The target is a guanylate kinase-like domain-containing protein from Campylobacterales.

Target sequence: MDTKIVLIIGPSGAGKDTLIKEAKKEFKEKINFVKRYITRESDVNESNYYIDEYAFEILRHNSYFASSWNAHGNFYGIPKRFIKNGINLISISRGRIKDFENLYDKVYTINITLPKEILKQRLLKRGRENKEDIEKRVQREYEKIEAKNLIEFDNLASIEDSKKNFISLLKRIENE

Starting minibinder: MKEELEKLRREVWNELAKLLSEYDGSMSDEEQDEIDDLIIRITSAKDIEGLREIRKALKRLKRKVERQ

Folding the sequences together gives this model.
């Protein structure tokens, strides 16, 4: 059985979690929705397991992760053992695409985005960052992405149309 | 005491780290599933007795791996 890797990237606020939740309902066991280890206890959910930083470093030093990164002072790791034969959907930092392309033959990267200005408006409404920091973050998130099989997914349509479009995309990948 | 709990947690982590370092690539799928379970259990343990039970489980796993 072949292993397919479907990487989900894209800026915070682009609606990735909503699309992934819908895919979980549609595909259930047909797609392996890979869990992550994280070092931020407040971010624990169905998709993430918490571990402390000491544990994280032990696992990283022993090559337990297929990929690991730091974001906003917290570490994230994708255990190699959580990846199975068949289709694996994995949410990662955009900087870690090559970790998977170096390990697996069939890697697809879906970049879930919104138009820049809409994303800026969503981040401003959150009120967590000032205007200058939001501008810097958005600039970074819209830099060119280097990936072997890059798929741009604009999440601007209605929520119902976006869900349908995302499901159709995953079905297309499943059949390739 | 919190100090004693965290000291034992660190010790159990170090014991797991040795097993991973010595036997990486030699473990069966079942043994690796036990590793995945132990990782979560060590992190979640709330008292000394819990960590002692985990340490016992880790020692049993080490003996299994050594017999292969």
């Amino acid at each position: 059985m072949d292993t397919k890797i479907v990487l989900i990237i894209g800026p915070s606020g682009a609606g990735k979690d909503t699309l992934i939740k819908e895919a979980k309902k549609e595909f259930k066991e047909k797609i392996n929705f890979v869990k992550r280890y994280i070092t931020r206890e407040s971010d624990v959910n169905e998709s993430n397991y918490y571990i402390d930083e000491y544990a994280f470093e032990i696992l990283r030093h022993n090559s337990y992760f297929a990929s690991s990164w730091n974001a906003h002072g917290n570490f994230y790791g994708i255990p190699k053992r959580f990846i199975k034969n068949g289709i694996n959907l994995i949410s990662i930092s955009r900087g870690r695409i090559k970790d998977f392309e170096n390990l697996y033959d069939k890697v697809y990267t879906i970049n879930i985005t919104l138009p820049k200005e809409i994303l800026k408006q969503r981040l401003l409404k959150r009120g967590r960052e000032n205007k200058e920091d939001i501008e810097k973050r958005v600039q970074r998130e819209y830099e060119k992405i280097e990936a072997k099989n890059l798929i741009e997914f604009d999440n601007l349509a209605s929520i119902e149309d976006s869900k349908k479009n995302f499901i159709s995309l995953l079905k297309r990948i499943e059949n390739e | 005491m919190k100090e004693e709990l965290e000291k034992l947690r660190r010790e159990v982590w170090n014991e797991l780290a040795k097993l991973l370092s010595e036997y990486d690539g030699s473990m069966s799928d079942e043994e690796q599933d036990e590793i995945d379970d132990l990782i979560i259990r060590i992190t979640s343990a709330k008292d000394i007795e819990g960590l002692r039970e985990i340490r016992k489980a880790l020692k049993r796993l080490k003996r299994k791996v050594e017999r292969q």

All structures and changes in binding below were predicted by computation, and none was measured.

The first variant was A17S/T43Q. On the binder's first helix, A17 grazed the target's I58 and N62, while T43 on the second helix sat against the target's Y50 and I51. If I had to sum up the prediction in a couple of words, it'd be much worse. No reliable complex emerged. A longer polar side chain at 43 may have fitted poorly, but I couldn't separate that from the serine.

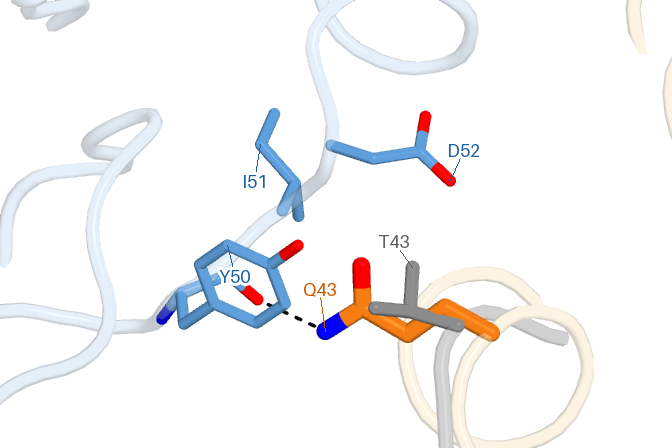
T43Q near the target's Y50, I51 and D52, with the old side chain gray, the new one orange and target residues blue. Here and below, any dashes link polar atoms that lie close in one sampled model; a bond that most other predictions lack is treated as absent in the text.

Q32K/D36E changed the binder's second helix. Q32 leaned on the target's R81, and D36 formed a salt bridge with R81 and a hydrogen bond to the target's Y64. The predicted consequence was weakened binding. E36 kept the salt bridge but lost the hydrogen bond, and K32 only brushed Y64. The missing bond, or a new positive charge near R81, could have been responsible.

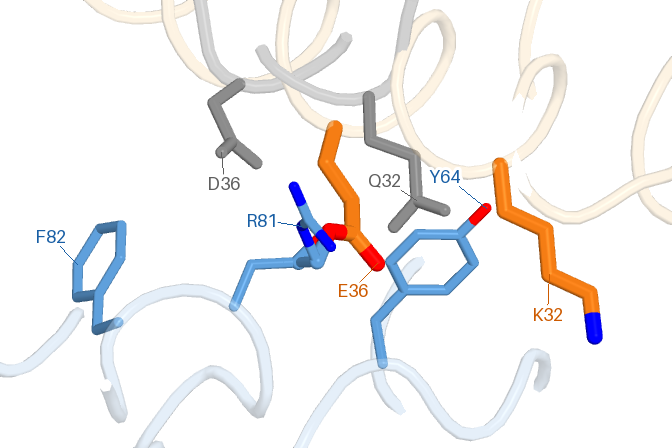
Q32K and D36E with the target's Y64, R81 and F82.

I39F replaced a second-helix isoleucine nestled against the target's Y37, L59 and Y64. Relative to the parent, meaning the best design so far, it was predicted to be very detrimental. The binder could not be placed with any certainty. A rigid phenyl ring was probably too bulky for that space.

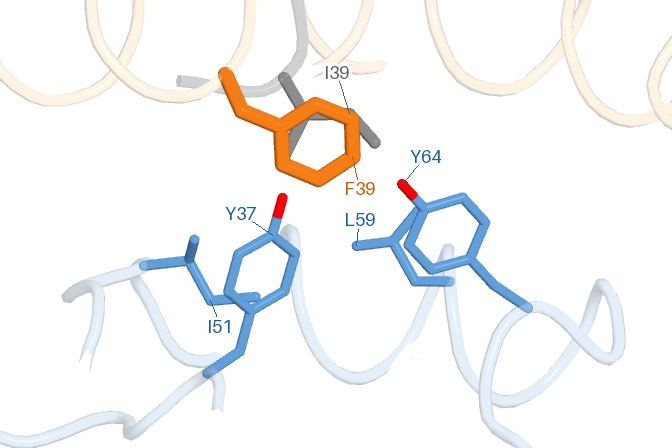
I39F among the target's Y37, I51, L59 and Y64.

D36E on its own lengthened the acid that bonded to the target's Y64 and R81. The calculation placed it below the parent, without a dependable binding geometry. The charge was unchanged, so the extra reach presumably didn't suit the surroundings in this parent.

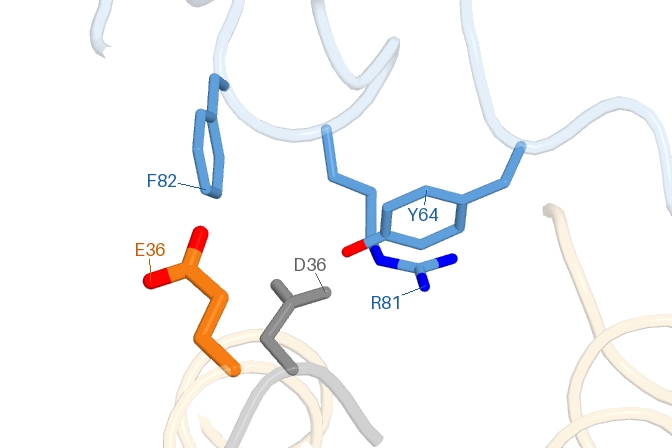
D36E beside the target's Y64, R81 and F82.

N14E/Q32W/D36Y altered the binder's N14, which hydrogen-bonded to the target's Y54, along with the Q32 and D36 pair at the target's R81. My guess from the prediction is that it greatly weakened binding. The model settled on no trustworthy arrangement. Trading a salt bridge for two large aromatics was a plausible cause, though N14E may have contributed.

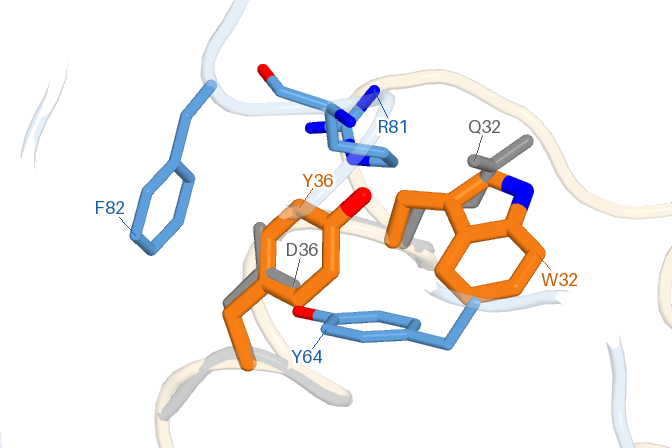
Q32W and D36Y, overlaid on the parent's pose, with the target's Y64, R81 and F82.

W13Y/I40F touched both binding helices. W13 lay across the target's Y54, A55 and I58, and I40 rested on the target's Y49. In the modelled complex, this variant bound far less favorably than the parent. Its placement was too uncertain to read contacts from, so I couldn't tell whether the smaller ring at 13 or the added ring at 40 mattered more.

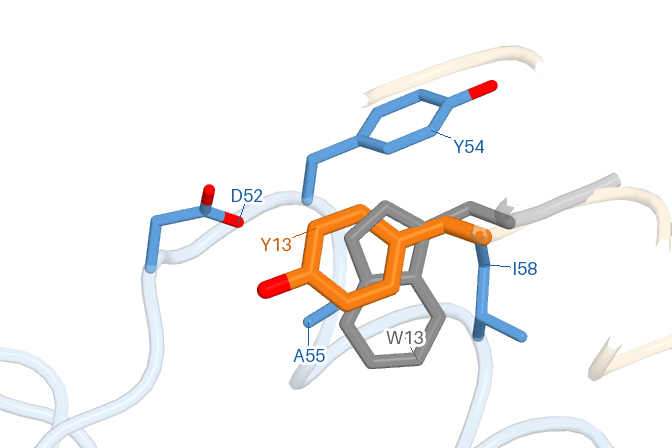
W13Y with the target's D52, Y54, A55 and I58.

I40E put an acid where the binder's isoleucine met the target's Y49. The short version of the prediction was much worse, and no convincing complex formed. Glutamate is costly to shield from water, so it was probably a poor substitute for hydrocarbon against a tyrosine ring.

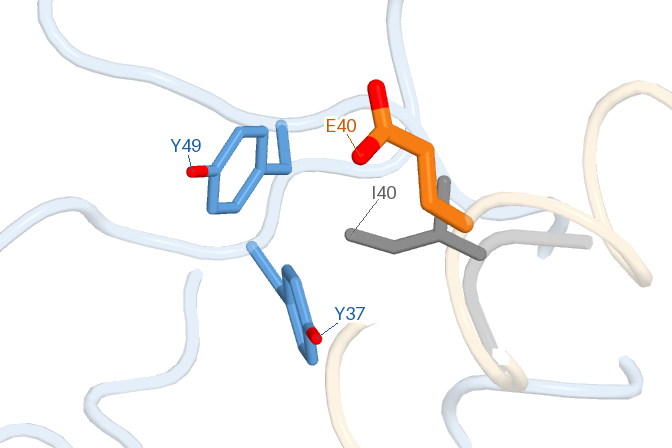
I40E near the target's Y37 and Y49.

L16V shortened a first-helix residue that had no lasting contact with the target. The computed consequence was greatly strengthened binding, and this variant became the parent. V16 didn't engage the target either, but its neighbors did: the binder's N14 settled against Y54, A17 against I58, and S21 made a backbone hydrogen bond with N62, while W13 left I58. I suspect the smaller side chain changed how the helix was seated.

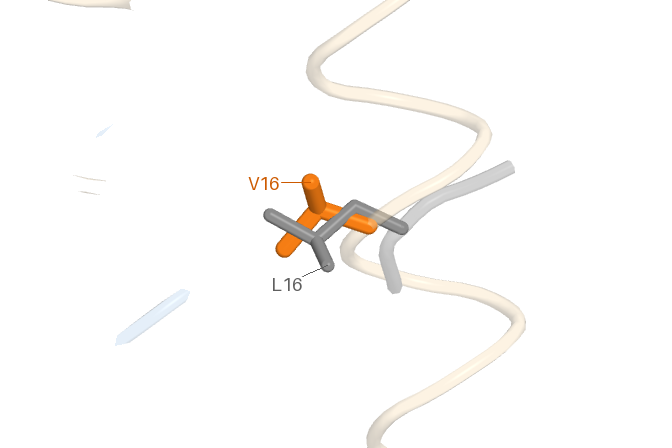
L16V on the binder, with no target residue close enough to draw.

T43L swapped the binder's small threonine, next to the target's Y50 and I51, for a larger hydrophobe. It was judged likely to be very detrimental relative to the parent. L43 kept I51 and reached Y37, but lost Y50. Both replacements tried here were longer than threonine, which suggested that the spot preferred a compact side chain.

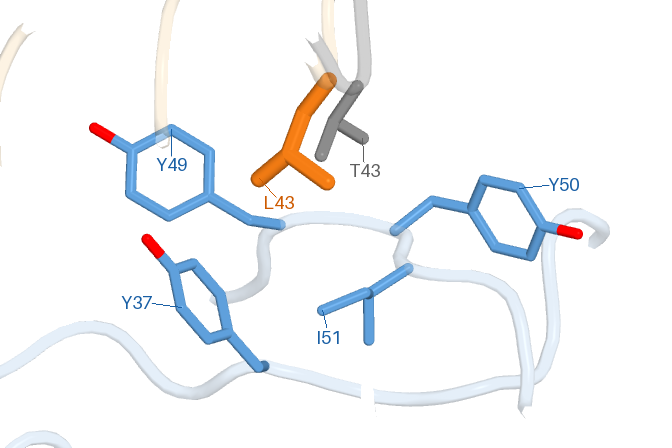
T43L with the target's Y37, Y49, Y50 and I51.

In N14S/D33N/D36E, the binder's N14 had been bonded to the target's Y54, D33 had paired with the target's R81, and D36 had held both Y64 and R81. The prediction put it far below the parent. The binder shifted, letting E36 hydrogen-bond to the target's Y37 while E36 and the binder's D37 formed salt bridges with R81. However, S14 lost Y54, N33 hardly reached R81, and the binder's R10, A17 and L20 lost their contacts. The first helix's losses may have outweighed the gains.

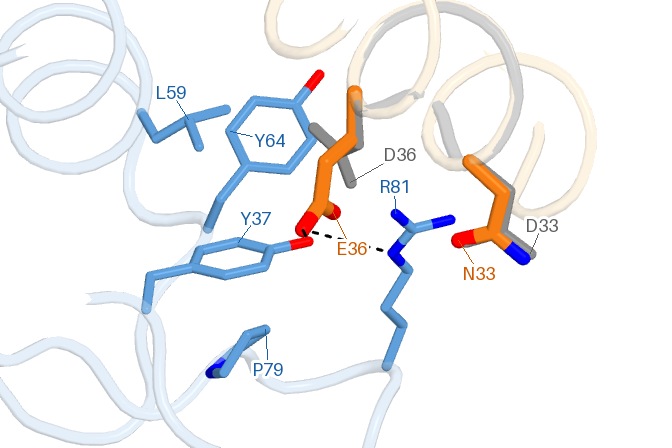
D33N and D36E, with the parent overlaid on the variant's pose, near the target's Y37, Y64 and R81.

N14Q/L20V/D33N changed the binder residues that met the target's Y54, N62 and R81, respectively. Going by the model, my guess is that it weakened binding severely. There was no credible pose to inspect. Each change looked conservative, but together they altered a hydrogen-bonding side chain's reach, shortened a hydrophobe and removed a charge, and any of those could have hurt.

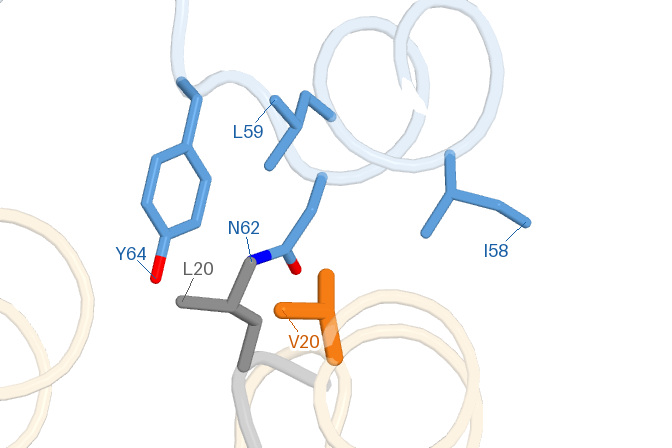
L20V near the target's I58, L59, N62 and Y64.

I40A cut the binder's side chain against the target's Y49 back to a methyl group. In the computed complex it bound far less favorably than the parent, and its position was unresolved. Taken with I40E, this suggested that position 40 needed a fair amount of nonpolar surface.

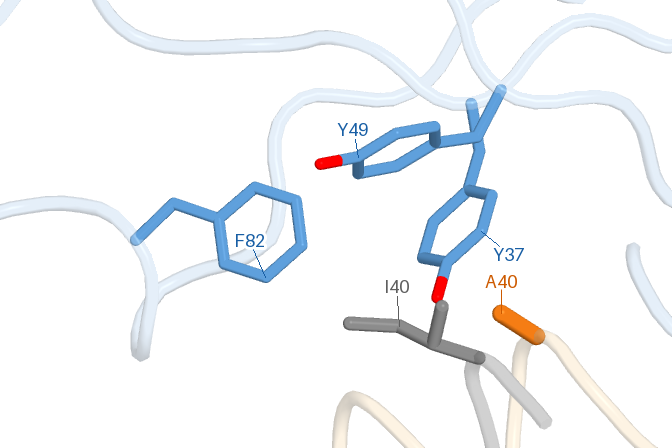
I40A with the target's Y37, Y49 and F82.

W13Y/D36E combined two changes seen earlier. In this parent, W13 covered the target's Y54 and A55, and D36 bonded to the target's Y64 and R81. In a word, the prediction was better, and both changes were carried forward. The binder moved, and Y13 hydrogen-bonded to the target's D52 while contacting Y54, A55 and I58. E36 kept the R81 salt bridge and hydrogen-bonded to the target's Y37 instead of Y64. The binder's D37 also paired with R81, although S21 lost its bond to N62.

Both changes had appeared in losing variants, so neither was good in every setting. My reading is that the tyrosine hydroxyl and the longer acid suited the shifted pose together, perhaps helped by V16.

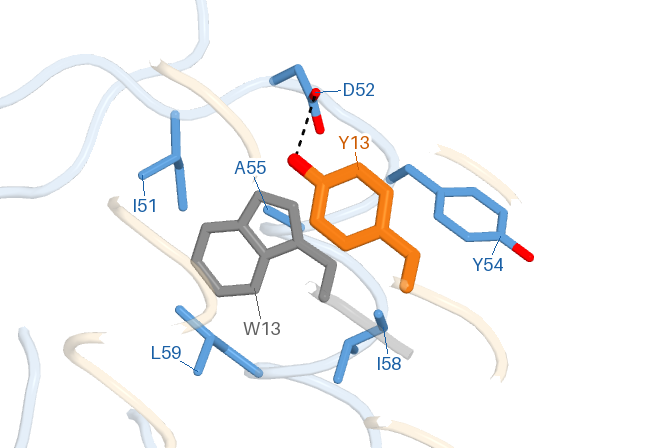
W13Y with the target's I51, D52, Y54, A55, I58 and L59.

I39L/I40F changed adjacent second-helix residues, with I39 now against the target's A55 and L59, and I40 against its Y37. The expected consequence was weakened binding. L39 traded A55 for I58, and F40 left Y37 and only skimmed Y49, Y50 and I51. The ring apparently failed to seat as isoleucine had, though the leucine may have shared the blame.

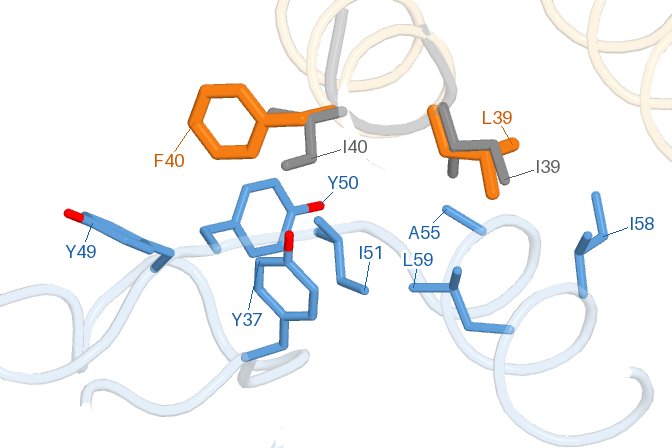
I39L and I40F with the target's Y37, Y49, Y50, I51, A55, I58 and L59.

Q32L made a hydrophobe of the binder's glutamine, which by now lay against the target's Y64. The model marked it as very detrimental relative to the parent. L32 touched Y64 and R81, and the binder's D29 and D33 gained polar contacts with R81, but E36 lost its hydrogen bond to the target's Y37 and its close fit against Y37 and R81. Disturbing E36 probably cost more than the new contacts returned.

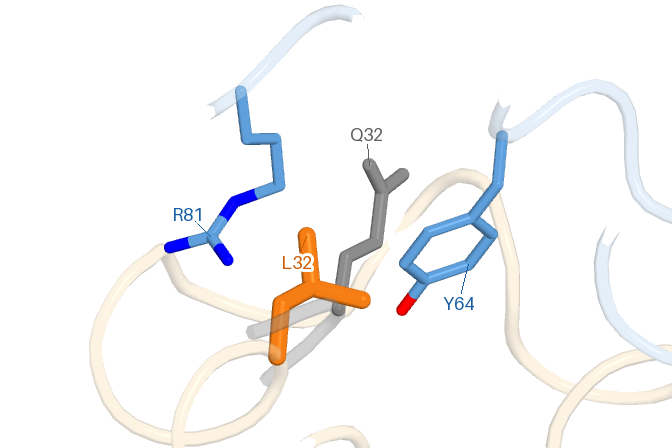
Q32L beside the target's Y64 and R81.

R9D reversed the charge of a first-helix residue that only just reached the target's D52. The calculation placed it far below the parent and gave no reliable pose. Such a light contact explained little, but an acid near D52 would be expected to repel it. The change may also have upset charge pairing within the binder's own helix.

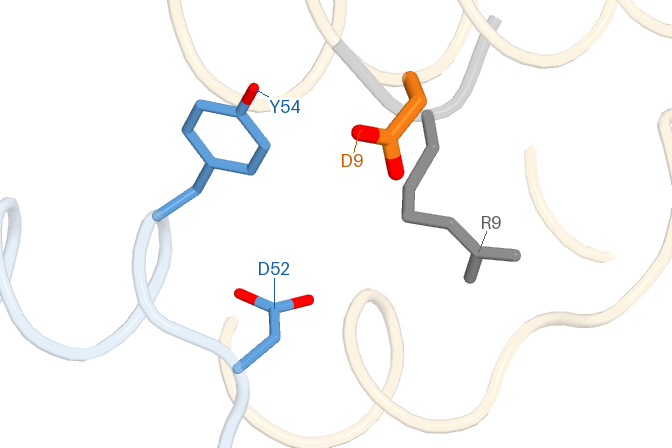
R9D near the target's D52 and Y54.

Q32I/S44H/K62R changed the binder's Q32, against the target's Y64, and two residues with no persistent target contact, S44 on the second helix and K62 on the third. My guess, following the prediction, is that it strengthened binding, and it became the parent. I32 stayed against Y64 and gained a backbone hydrogen bond with it. H44 lay against the target's Y50 and hydrogen-bonded to its backbone, while the binder's R62 stayed out of contact and N14 lost its bond to Y54. Added grip at both ends of the second helix was a plausible reason, but no change was tested alone. Given Q32L, greasiness at 32 was not explanation enough.

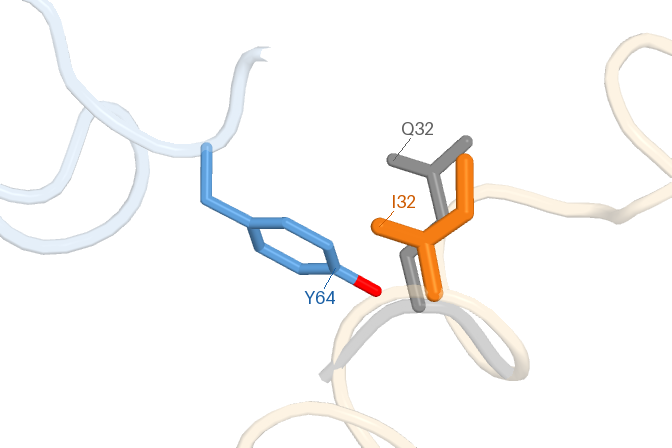
Q32I against the target's Y64.

E36F replaced the binder's acid that hydrogen-bonded to the target's Y37, touched Y64 and formed a salt bridge with R81. In the modelled complex it bound less favorably than the parent. F36 found L59, N62 and Y64, and the binder's D33 picked up a salt bridge with R81, but L20 and I32 both lost Y64. The ring seemed to displace those neighbors while giving up glutamate's polar bonds.

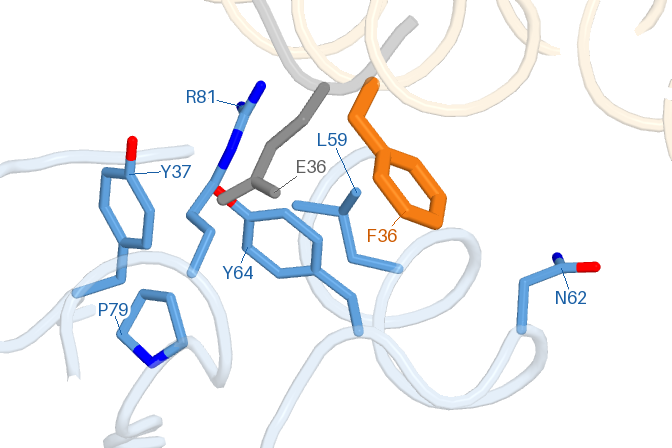
E36F with the target's Y37, L59, N62, Y64, P79 and R81.

The best design overall carried W13Y/L16V/Q32I/D36E/S44H/K62R. It was predicted to bind far better than the start, with a confidently modelled interface.

Final sequence: MKEELEKLRREVYNEVAKLLSEYDGSMSDEEIDEIEDLIIRITHAKDIEGLREIRKALKRLRRKVERQ

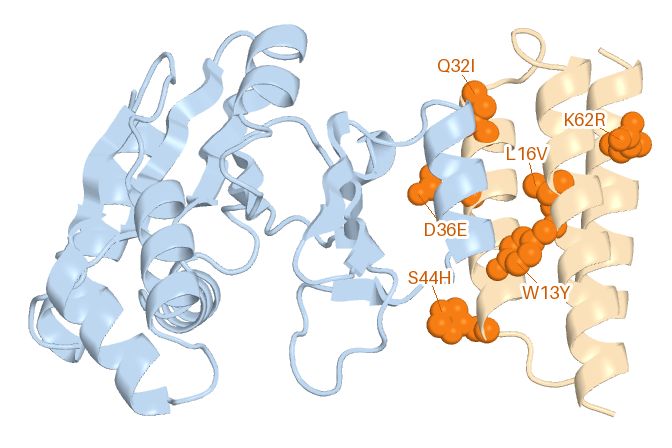
The final complex, with the target pale blue, the binder pale orange and side chains that differ from the start as orange spheres.

For this target, the predictions favored two helices laid over a tyrosine-rich surface, with polar bonds around a nonpolar center. On the binder's first helix, that meant an aromatic at 13 over the target's Y54, A55 and I58, in the final pose a tyrosine that also bonded to D52. The binder's R10, A17 and L20 added contacts with Y54, I58 and N62/Y64, respectively, and valine was preferred to leucine at 16 despite making no steady contact.

On the second helix, they favored isoleucines at 39 and 40, facing the target's A55/L59 and Y37/Y49, and a compact threonine at 43 beside Y50, I51 and D52. Position 36 did best as an acid paired with the target's R81, backed by the binder's D37, with glutamate also reaching the target's Y37 in the shifted pose. I32 on Y64 and H44 on Y50 were favored as part of one set.

The predictions argued against aromatics at binder positions 36 and 39, a charged or tiny residue at 40, longer side chains at 43, leucine at 32 and aspartate at 9. They also favored retesting a change once its neighbors or the pose had changed, as D36E showed.